# Mutating a nanobody against a TIGR02444 family protein

The target was a TIGR02444 family protein from Kordiimonas sediminis.

Target sequence: MKDAFLDAQDRFGMDINLALLFLYLDQHNKHLTGDTIKELYSLSHHWQSVHLAPLRQRRRSAQGTADYDDLKAQELRLEKQEQKALVAACKPCDGSGRLAAEYLKSLALPQTLQAKLLKLKSQD

Starting nanobody, numbered sequentially along the chain: QVQLVESGGGLVRTGGSLRLSCAASGSIDEMAYFKWYRQAPGLQREWIATIFDRDLAVYASSVEGRFTGSRENEETVYLYLNNLEPEDTAVYYCEVIDLDTPESYWGQGTQVTVSS

Folding the sequences together gives this model.
């Protein structure tokens, strides 16, 4: 389960926070306007490219050093901040959607990986 | 506590242009970012732009291609309104998003009026 999310993140650039938000919304029969989806994609891209990707590279390069645990803690703090930003921009309305499926398709994930991720239930 | 002042609104003719400014005062986190909204009479507030940094912004479909946002520094953003039409008439609001608190900070707004 967690391995599929990490594989999608590490190999295909999936934002786990955004994927989980979309799975949650889909599972609870919530939908988003196109403009809200566009803003969420942009928040995700900004967070991933500007903040998280550079920090993750530093953390991976620091494995086995005294800096590793501090870099990991910084990464977790940034992930939590992103989660807050995504939730704050999220303005759902009632209705069926395929938010997670469309997001995974936009990343060109292999279909077997998409199927694994789409079968998962969102957890708190 | 953060305070925001929007400025630069006014009366312009259809096809005209304006530059709106948003200046934040107070302590702003370095990762904070700005959003622009507008509210026409009798309508709900509409999101129109999110501005992350000098070169990265995202726009609502209704204004994409005509409006351009930029961030001058940590405390100041601009919104350039081009090819204005009467339906762009609204009070324009700036919001700063500070992720260390659950609160949003808003300005008092600046009026844009586009005449035929």
């Amino acid at each position: 389960m967690k391995d599929a999310f990490l594989d999608a993140q590490d190999r295909f650039g999936m934002d786990i926070n955004l994927a989980l938000l979309f799975l949650y919304l889909d599972q609870h029969n919530k939908h988003l306007t196109g403009d809200t989806i566009k803003e969420l994609y942009s928040l995700s891209h900004h967070w991933q490219s500007v903040h998280l990707a550079p920090l993750r590279q530093r953390r991976r390069s620091a494995q086995g050093t005294a800096d590793y645990d501090d870099l990991k803690a910084q990464e977790l703090r940034l992930e939590k901040q992103e989660q807050k930003a995504l939730v704050a921009a999220c303005k759902p309305c009632d209705g069926s959607g395929r938010l997670a499926a469309e997001y995974l398709k936009s990343l060109a994930l292999p279909q077997t990986l998409q199927a694994k991720l789409l079968k998962l239930k969102s957890q708190d | 506590q953060v305070q925001l002042v929007e400025s630069g609104g006014g009366l312009v003719r259809t096809g005209g242009s304006l530059r709106l400014s948003c200046a934040a005062s107070g302590s702003i986190d370095e990762m904070a970012y700005f959003k622009w909204y507008r509210q026409a009479p009798g309508l709900q507030r509409e999101w129109i732009a999110t501005i992350f940094d000098r070169d990265l912004a995202v726009y609502a479909s209704s204004v994409e291609g005509r409006f351009t946002g930029s961030r001058e520094n940590e405390e100041t953003v601009y919104l350039y309104l081009n090819n204005l039409e009467p339906e762009d008439t609204a009070v324009y609001y700036c919001e700063v998003i500070d992720l260390d608190t659950p609160e949003s900070y808003w300005g008092q707004g600046t009026q844009v009026t586009v005449s035929s």

All structures and changes in binding described here came from computation, not from measurement.

Design 1. V58S, in CDR2 of the starting nanobody, caused a large fall in predicted affinity. The valine had rested against target K38, E39 and S42, whereas serine only grazed K38 and S42. Lysine and glutamate have nonpolar stretches beneath their charged tips, and a small polar side chain probably could not cover these as valine did. The starting sequence remained the incumbent, the design to beat.

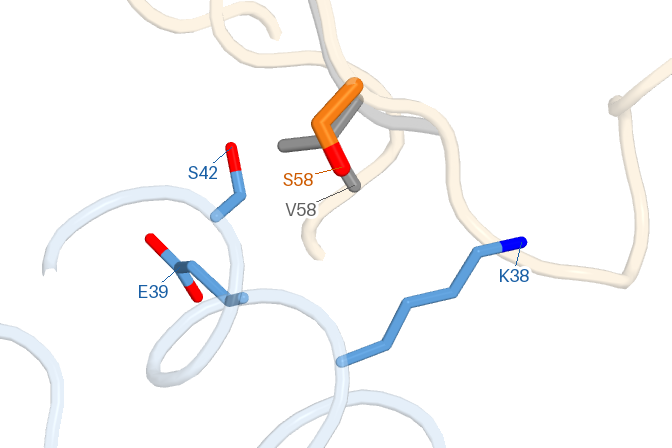
V58S beside target K38, E39 and S42, with the old side chain in gray, the new one in orange and target residues in blue. The close-ups each come from a single predicted structure, whose polar contacts are dashed; a bond that most other predictions lack is treated as absent in the text.

Design 2. With M31Q in CDR1, predicted affinity fell. Methionine had lain against target W47, H51 and L78, while glutamine only brushed these residues and Q81. Although the side chains are similar in length, a polar amide seemed a poorer match than a thioether for this largely hydrophobic patch. A new contact between binder Y33 and target A85 did not make up the difference.

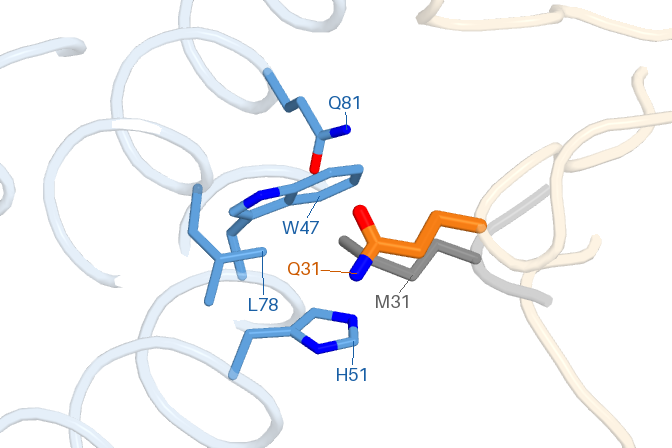
M31Q with target W47, H51, L78 and Q81.

Design 3. D53A in CDR2 lowered predicted affinity. The aspartate had made only a glancing contact with target H46, and alanine made no lasting contact at all. So small a loss hardly explained the result, though a polar group here may have helped to shape the loop.

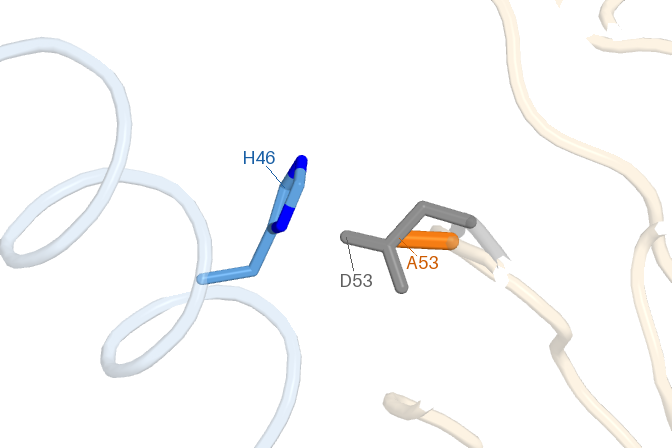
D53A near target H46.

Design 4. After L99Y in CDR3, predicted affinity dropped. Leucine had nestled against target W47, Q81 and A85, and tyrosine kept only the contact with W47. The longer, flat ring apparently could not settle into the space that a compact, branched side chain had filled.

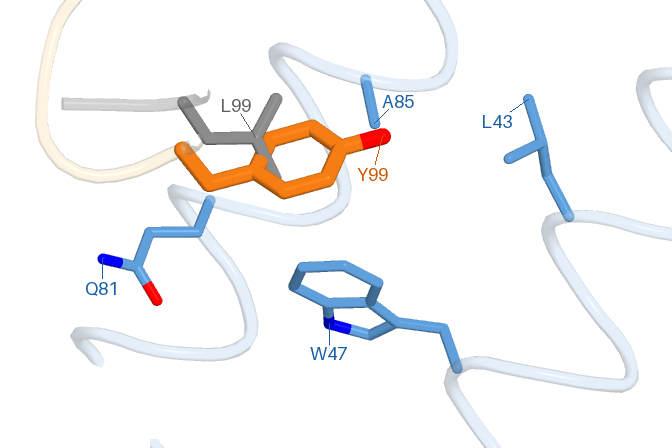
L99Y with target L43, W47, Q81 and A85.

Design 5. L56H in CDR2 raised predicted affinity, and this design became the incumbent. Leucine had leaned on target H46, yet histidine had no persistent contact with the target, so the contacts did not account for the gain. A more polar residue may simply have suited a partly exposed position. The following designs all carried H56.

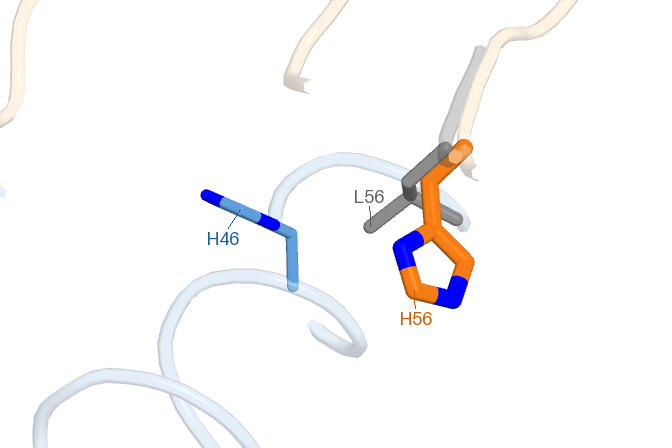
L56H near target H46.

Design 6. M31D in CDR1 brought predicted affinity below that of the incumbent. Of methionine's partners, target W47, H51 and L78, aspartate retained only H51. Binder V58 also lost touch with target E39, and binder L99 with target Q81 and A85. A short, charged side chain was probably unable to cover the hydrophobic patch, and the disturbance appeared to spread along the interface.

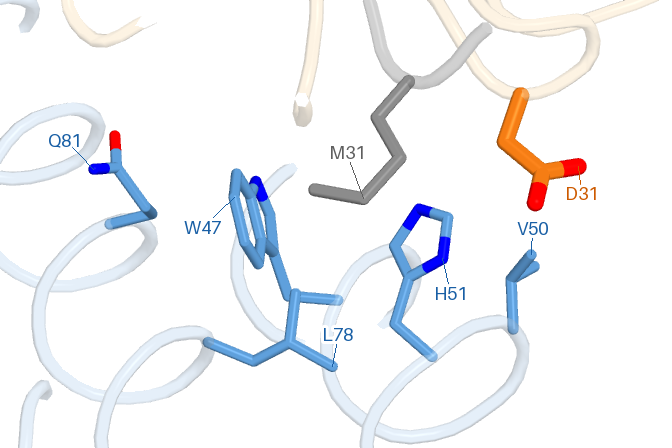
M31D with target W47, V50, H51, L78 and Q81.

Design 7. Y59V in CDR2 left predicted affinity about the same, and the incumbent stayed. Position 59 hydrogen-bonded to target K38 through its backbone, which valine could do as well as tyrosine. Elsewhere, binder H56 gained a hydrogen bond to target H46, while binder V58 lost its contact with target E39.

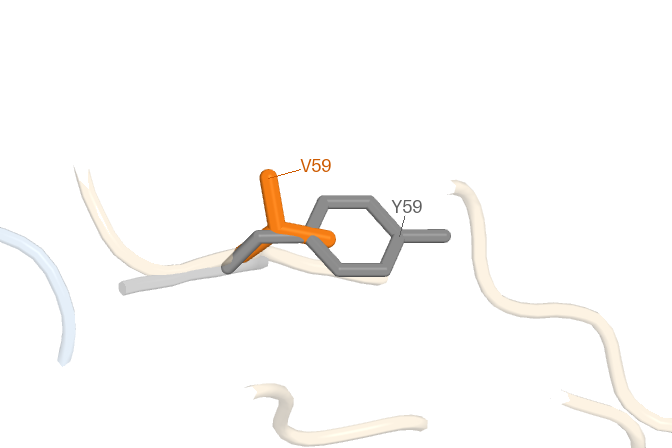
Y59V, with no target residue close enough to be drawn.

Design 8. L99D in CDR3 sent predicted affinity sharply down. In the incumbent, leucine touched target W47, Q81, K84 and A85. Aspartate contacted only Q81, forming a hydrogen bond to it as neighboring binder D100 lost its own. The mutation thus traded one polar bond for another and gave up hydrophobic contact, which was likely the main cost. Binder Y33 reached target A85, but this did not compensate.

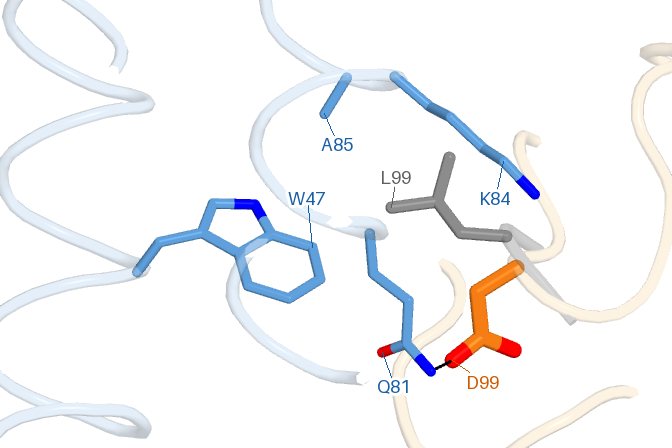
L99D with target W47, Q81, K84 and A85.

Design 9. With D53S in CDR2, predicted affinity held roughly steady, and the mutation was not kept. Serine lost aspartate's faint contact with target H46. Binder H56 gained a hydrogen bond to that histidine, and binder M31 slipped off target W47. Since alanine had also lost the H46 contact but fared worse, polarity may have mattered more here than charge, although the alanine was tried before H56 was present.

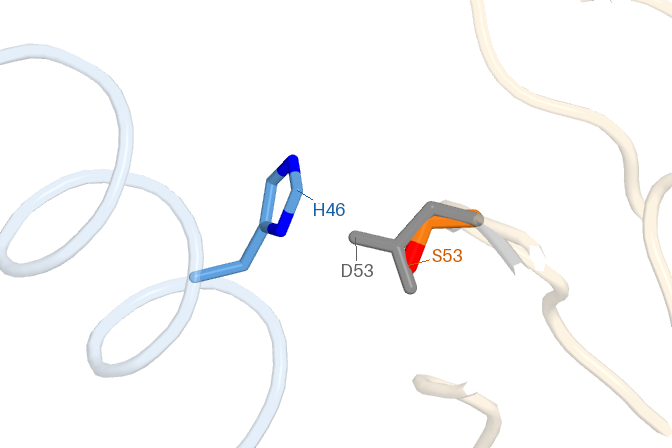
D53S near target H46.

Design 10. Y59W in CDR2 made no real difference to predicted affinity. The backbone hydrogen bond to target K38 persisted, and the larger ring found no partner on the target, although binder Y33 picked up a contact with target A85. Added bulk seemed to bring nothing at a position that engaged through its main chain. The incumbent kept its tyrosine.

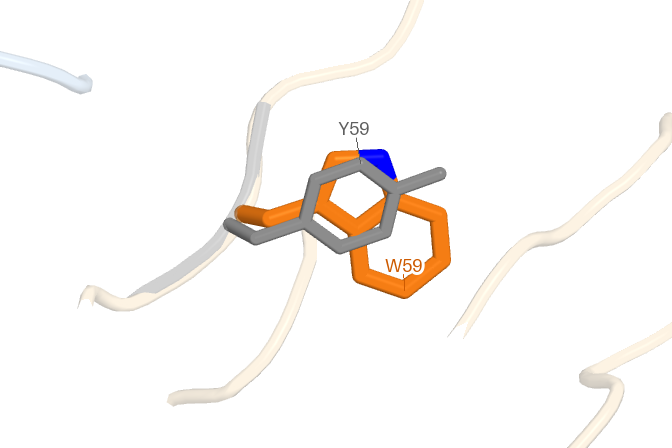
Y59W, with no target residue near enough to be shown.

Design 11. F52Q in CDR2 gave about the same predicted affinity as the incumbent and was set aside. Phenylalanine had covered target S42, L43 and H46. Glutamine gave up S42, stayed against L43 and H46, and hydrogen-bonded to H46. Binder D53 and H56 also engaged that histidine, and binder Y33 touched target A85, while binder M31 lost target L78. New polar interactions may have offset the loss of the ring.

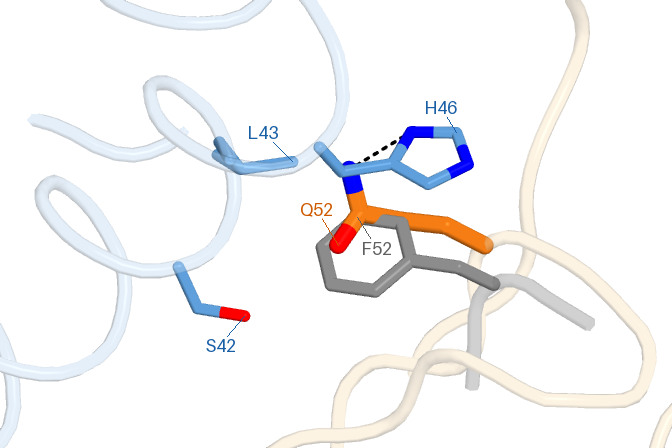
F52Q with target S42, L43 and H46.

Design 12. D100E in CDR3 left predicted affinity essentially unchanged. Both carboxylates hydrogen-bonded to target Q81, suggesting that this interaction tolerated an extra methylene. Binder H56 also settled against target H46 and formed hydrogen bonds to it and to S42, with no clear benefit. The incumbent retained D100.

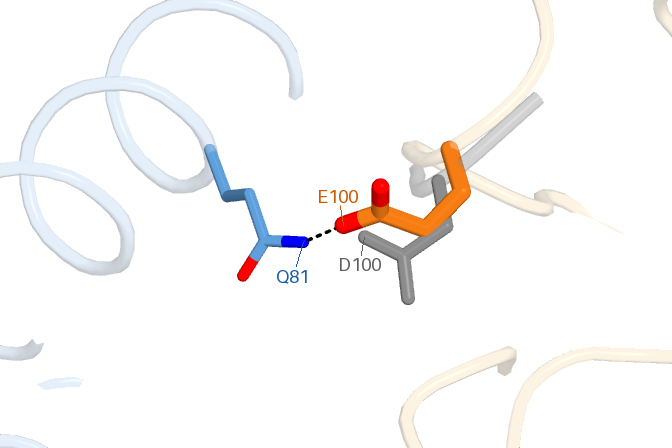
D100E with target Q81.

Design 13. After P102G in CDR3, predicted affinity rose, making L56H/P102G the new incumbent. Proline had no consistent contact with the target, and glycine only skimmed target K84. The more notable changes lay in CDR1, where binder D29 gained a hydrogen bond to target Q81 and binder Y33 came against target A85. Proline restricts the backbone and glycine frees it, so a more flexible CDR3 may have let the loops seat better.

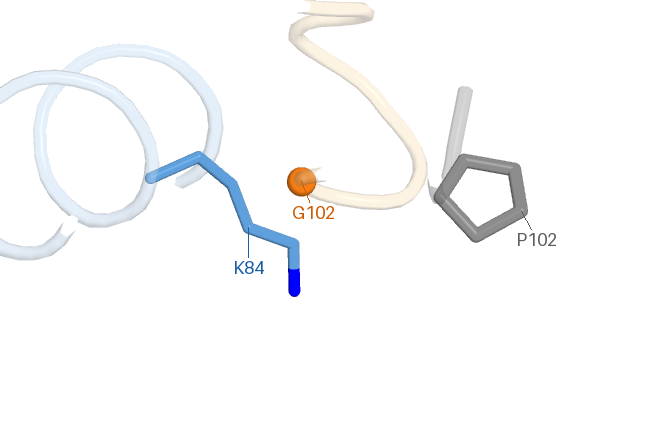
P102G near target K84, with the old binder laid onto the new pose.

Design 14. Y33M in CDR1 had little effect on predicted affinity and was not adopted. Tyrosine had spanned target L43, W47 and A85, whereas methionine reached only A85. Binder L99 gained contact with target K84, but binder D29 lost its bond to target Q81 and binder M31 left target L78. The contacts did not explain why these losses cost so little.

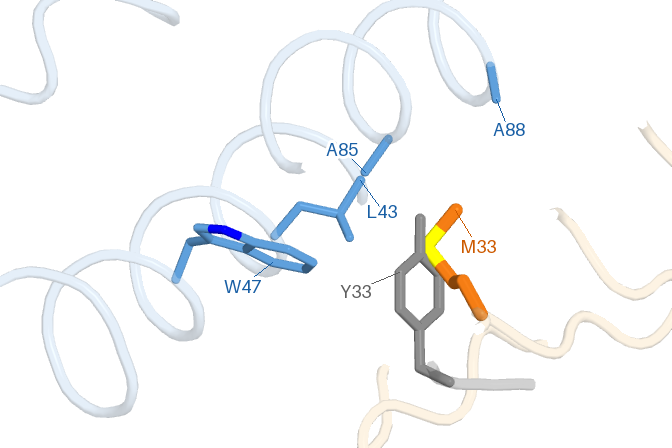
Y33M with target L43, W47, A85 and A88.

Design 15. With M31L in CDR1, predicted affinity stayed level, as did the choice of incumbent. Methionine now lay against target H51 and L78, and leucine kept only H51. Binder D29 also lost its hydrogen bond to target Q81. Aspartate had likewise kept only H51 at this position but had fared worse, which suggested that being nonpolar mattered more than the exact set of neighbors.

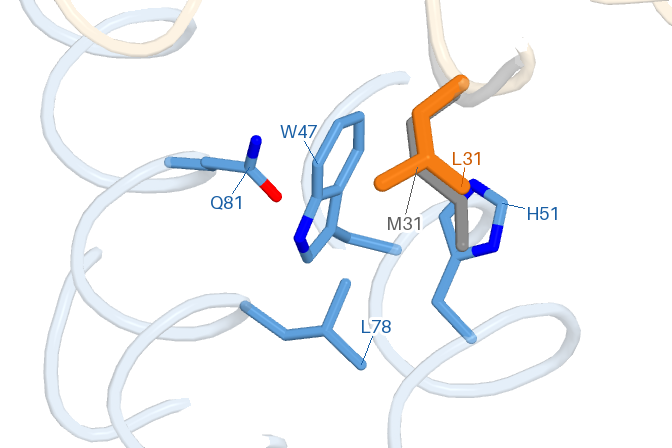
M31L with target W47, H51, L78 and Q81.

Design 16. Y59I in CDR2 reduced predicted affinity. The backbone hydrogen bond to target K38 survived, and binder D100 even gained a backbone hydrogen bond to target K84. These contacts offered no reason for the fall. Nor was branching near the backbone a sufficient explanation, because valine, which is similarly branched, had been tolerated in the earlier incumbent.

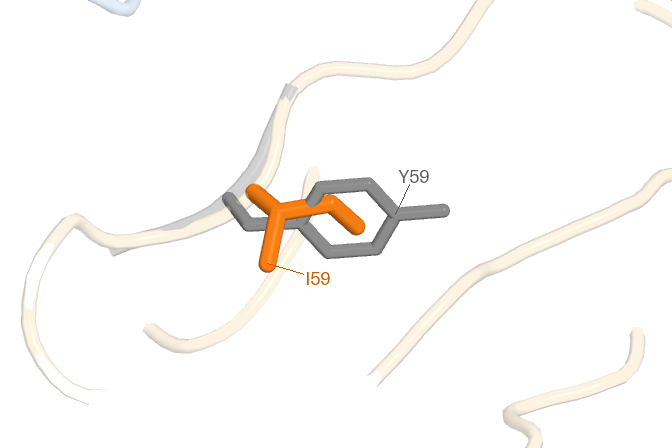
Y59I, with no target residue within drawing range.

Design 17. F52Y in CDR2 led to a fall in predicted affinity. Tyrosine preserved phenylalanine's contacts with target S42, L43 and H46 and added hydrogen bonds to S42 and the backbone of L43. However, binder K35 came close to the like-charged target K91, binder D29 lost its bond to target Q81, and binder Y33 parted from target W47. Because glutamine had been tolerated, polarity alone was an unlikely cause. Making room for a hydroxyl on a rigid ring may instead have shifted the nanobody.

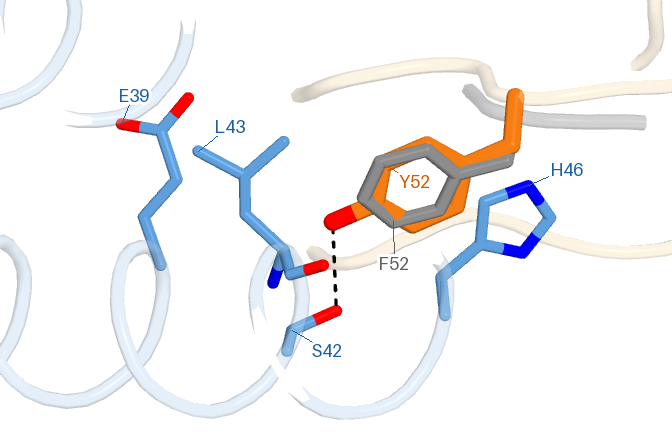
F52Y with target E39, S42, L43 and H46.

Design 18. Y33L in CDR1 produced no appreciable change in predicted affinity, so the incumbent stood. Leucine kept tyrosine's contacts with target L43 and A85 but not with W47. Binder M31 gained contact with target Q81 and binder L99 with target K84, while the bond from binder D29 to target Q81 disappeared. As with methionine, a nonpolar side chain without a ring appeared to be enough.

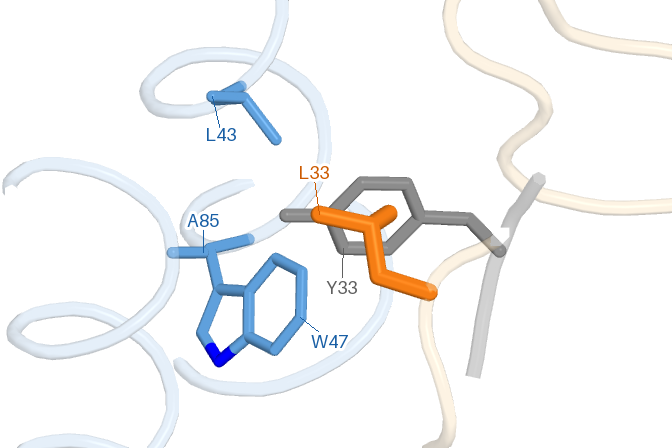
Y33L with target L43, W47 and A85.

The best design overall was L56H/P102G. Its predicted affinity was far above that of the starting nanobody, and its interface was modelled with confidence.

Final sequence: QVQLVESGGGLVRTGGSLRLSCAASGSIDEMAYFKWYRQAPGLQREWIATIFDRDHAVYASSVEGRFTGSRENEETVYLYLNNLEPEDTAVYYCEVIDLDTGESYWGQGTQVTVSS

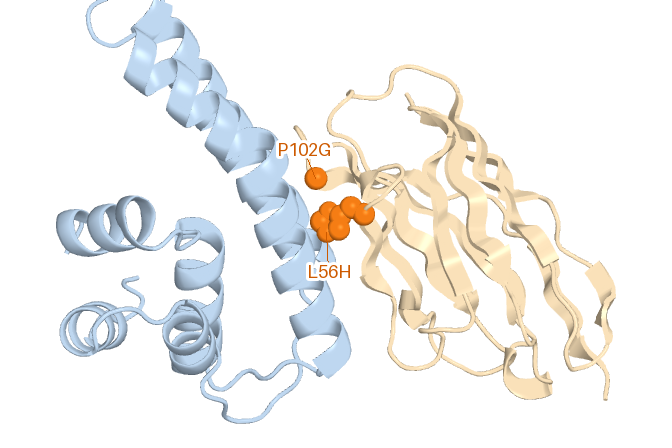
The final complex, with the target in pale blue, the binder in pale orange and the side chains that differ from the start as orange spheres.

On this helical target surface, the predictions favored compact hydrophobic residues at binder positions 58 and 99: valine against target K38, E39 and S42, and leucine against target W47, Q81 and A85. Position 31, beside target H51 and L78, did best with methionine or leucine. Position 33 accepted tyrosine, methionine or leucine near target A85, and position 52 accepted phenylalanine or glutamine against target L43 and H46.

Polar contacts surrounded these residues in the final model. Binder K35, T50 and framework W47 engaged target E39, binder S61 bonded to target D35, and binder E64 formed a salt bridge with target K38, although none of these positions was varied. The backbone of binder Y59 also held target K38. Binder D29 and D100 bonded to target Q81, with glutamate serving equally well at position 100. Both gains in predicted affinity came from the margins of the interface, with histidine at 56 and glycine at 102.

The predictions argued most strongly against serine at binder position 58 and aspartate at 99. They also disfavored glutamine or aspartate at 31, tyrosine at 52 or 99 and, for less clear reasons, alanine at 53 and isoleucine at 59. Overall, they favored preserving the close-fitting hydrophobic contacts over adding hydrogen bonds at their expense.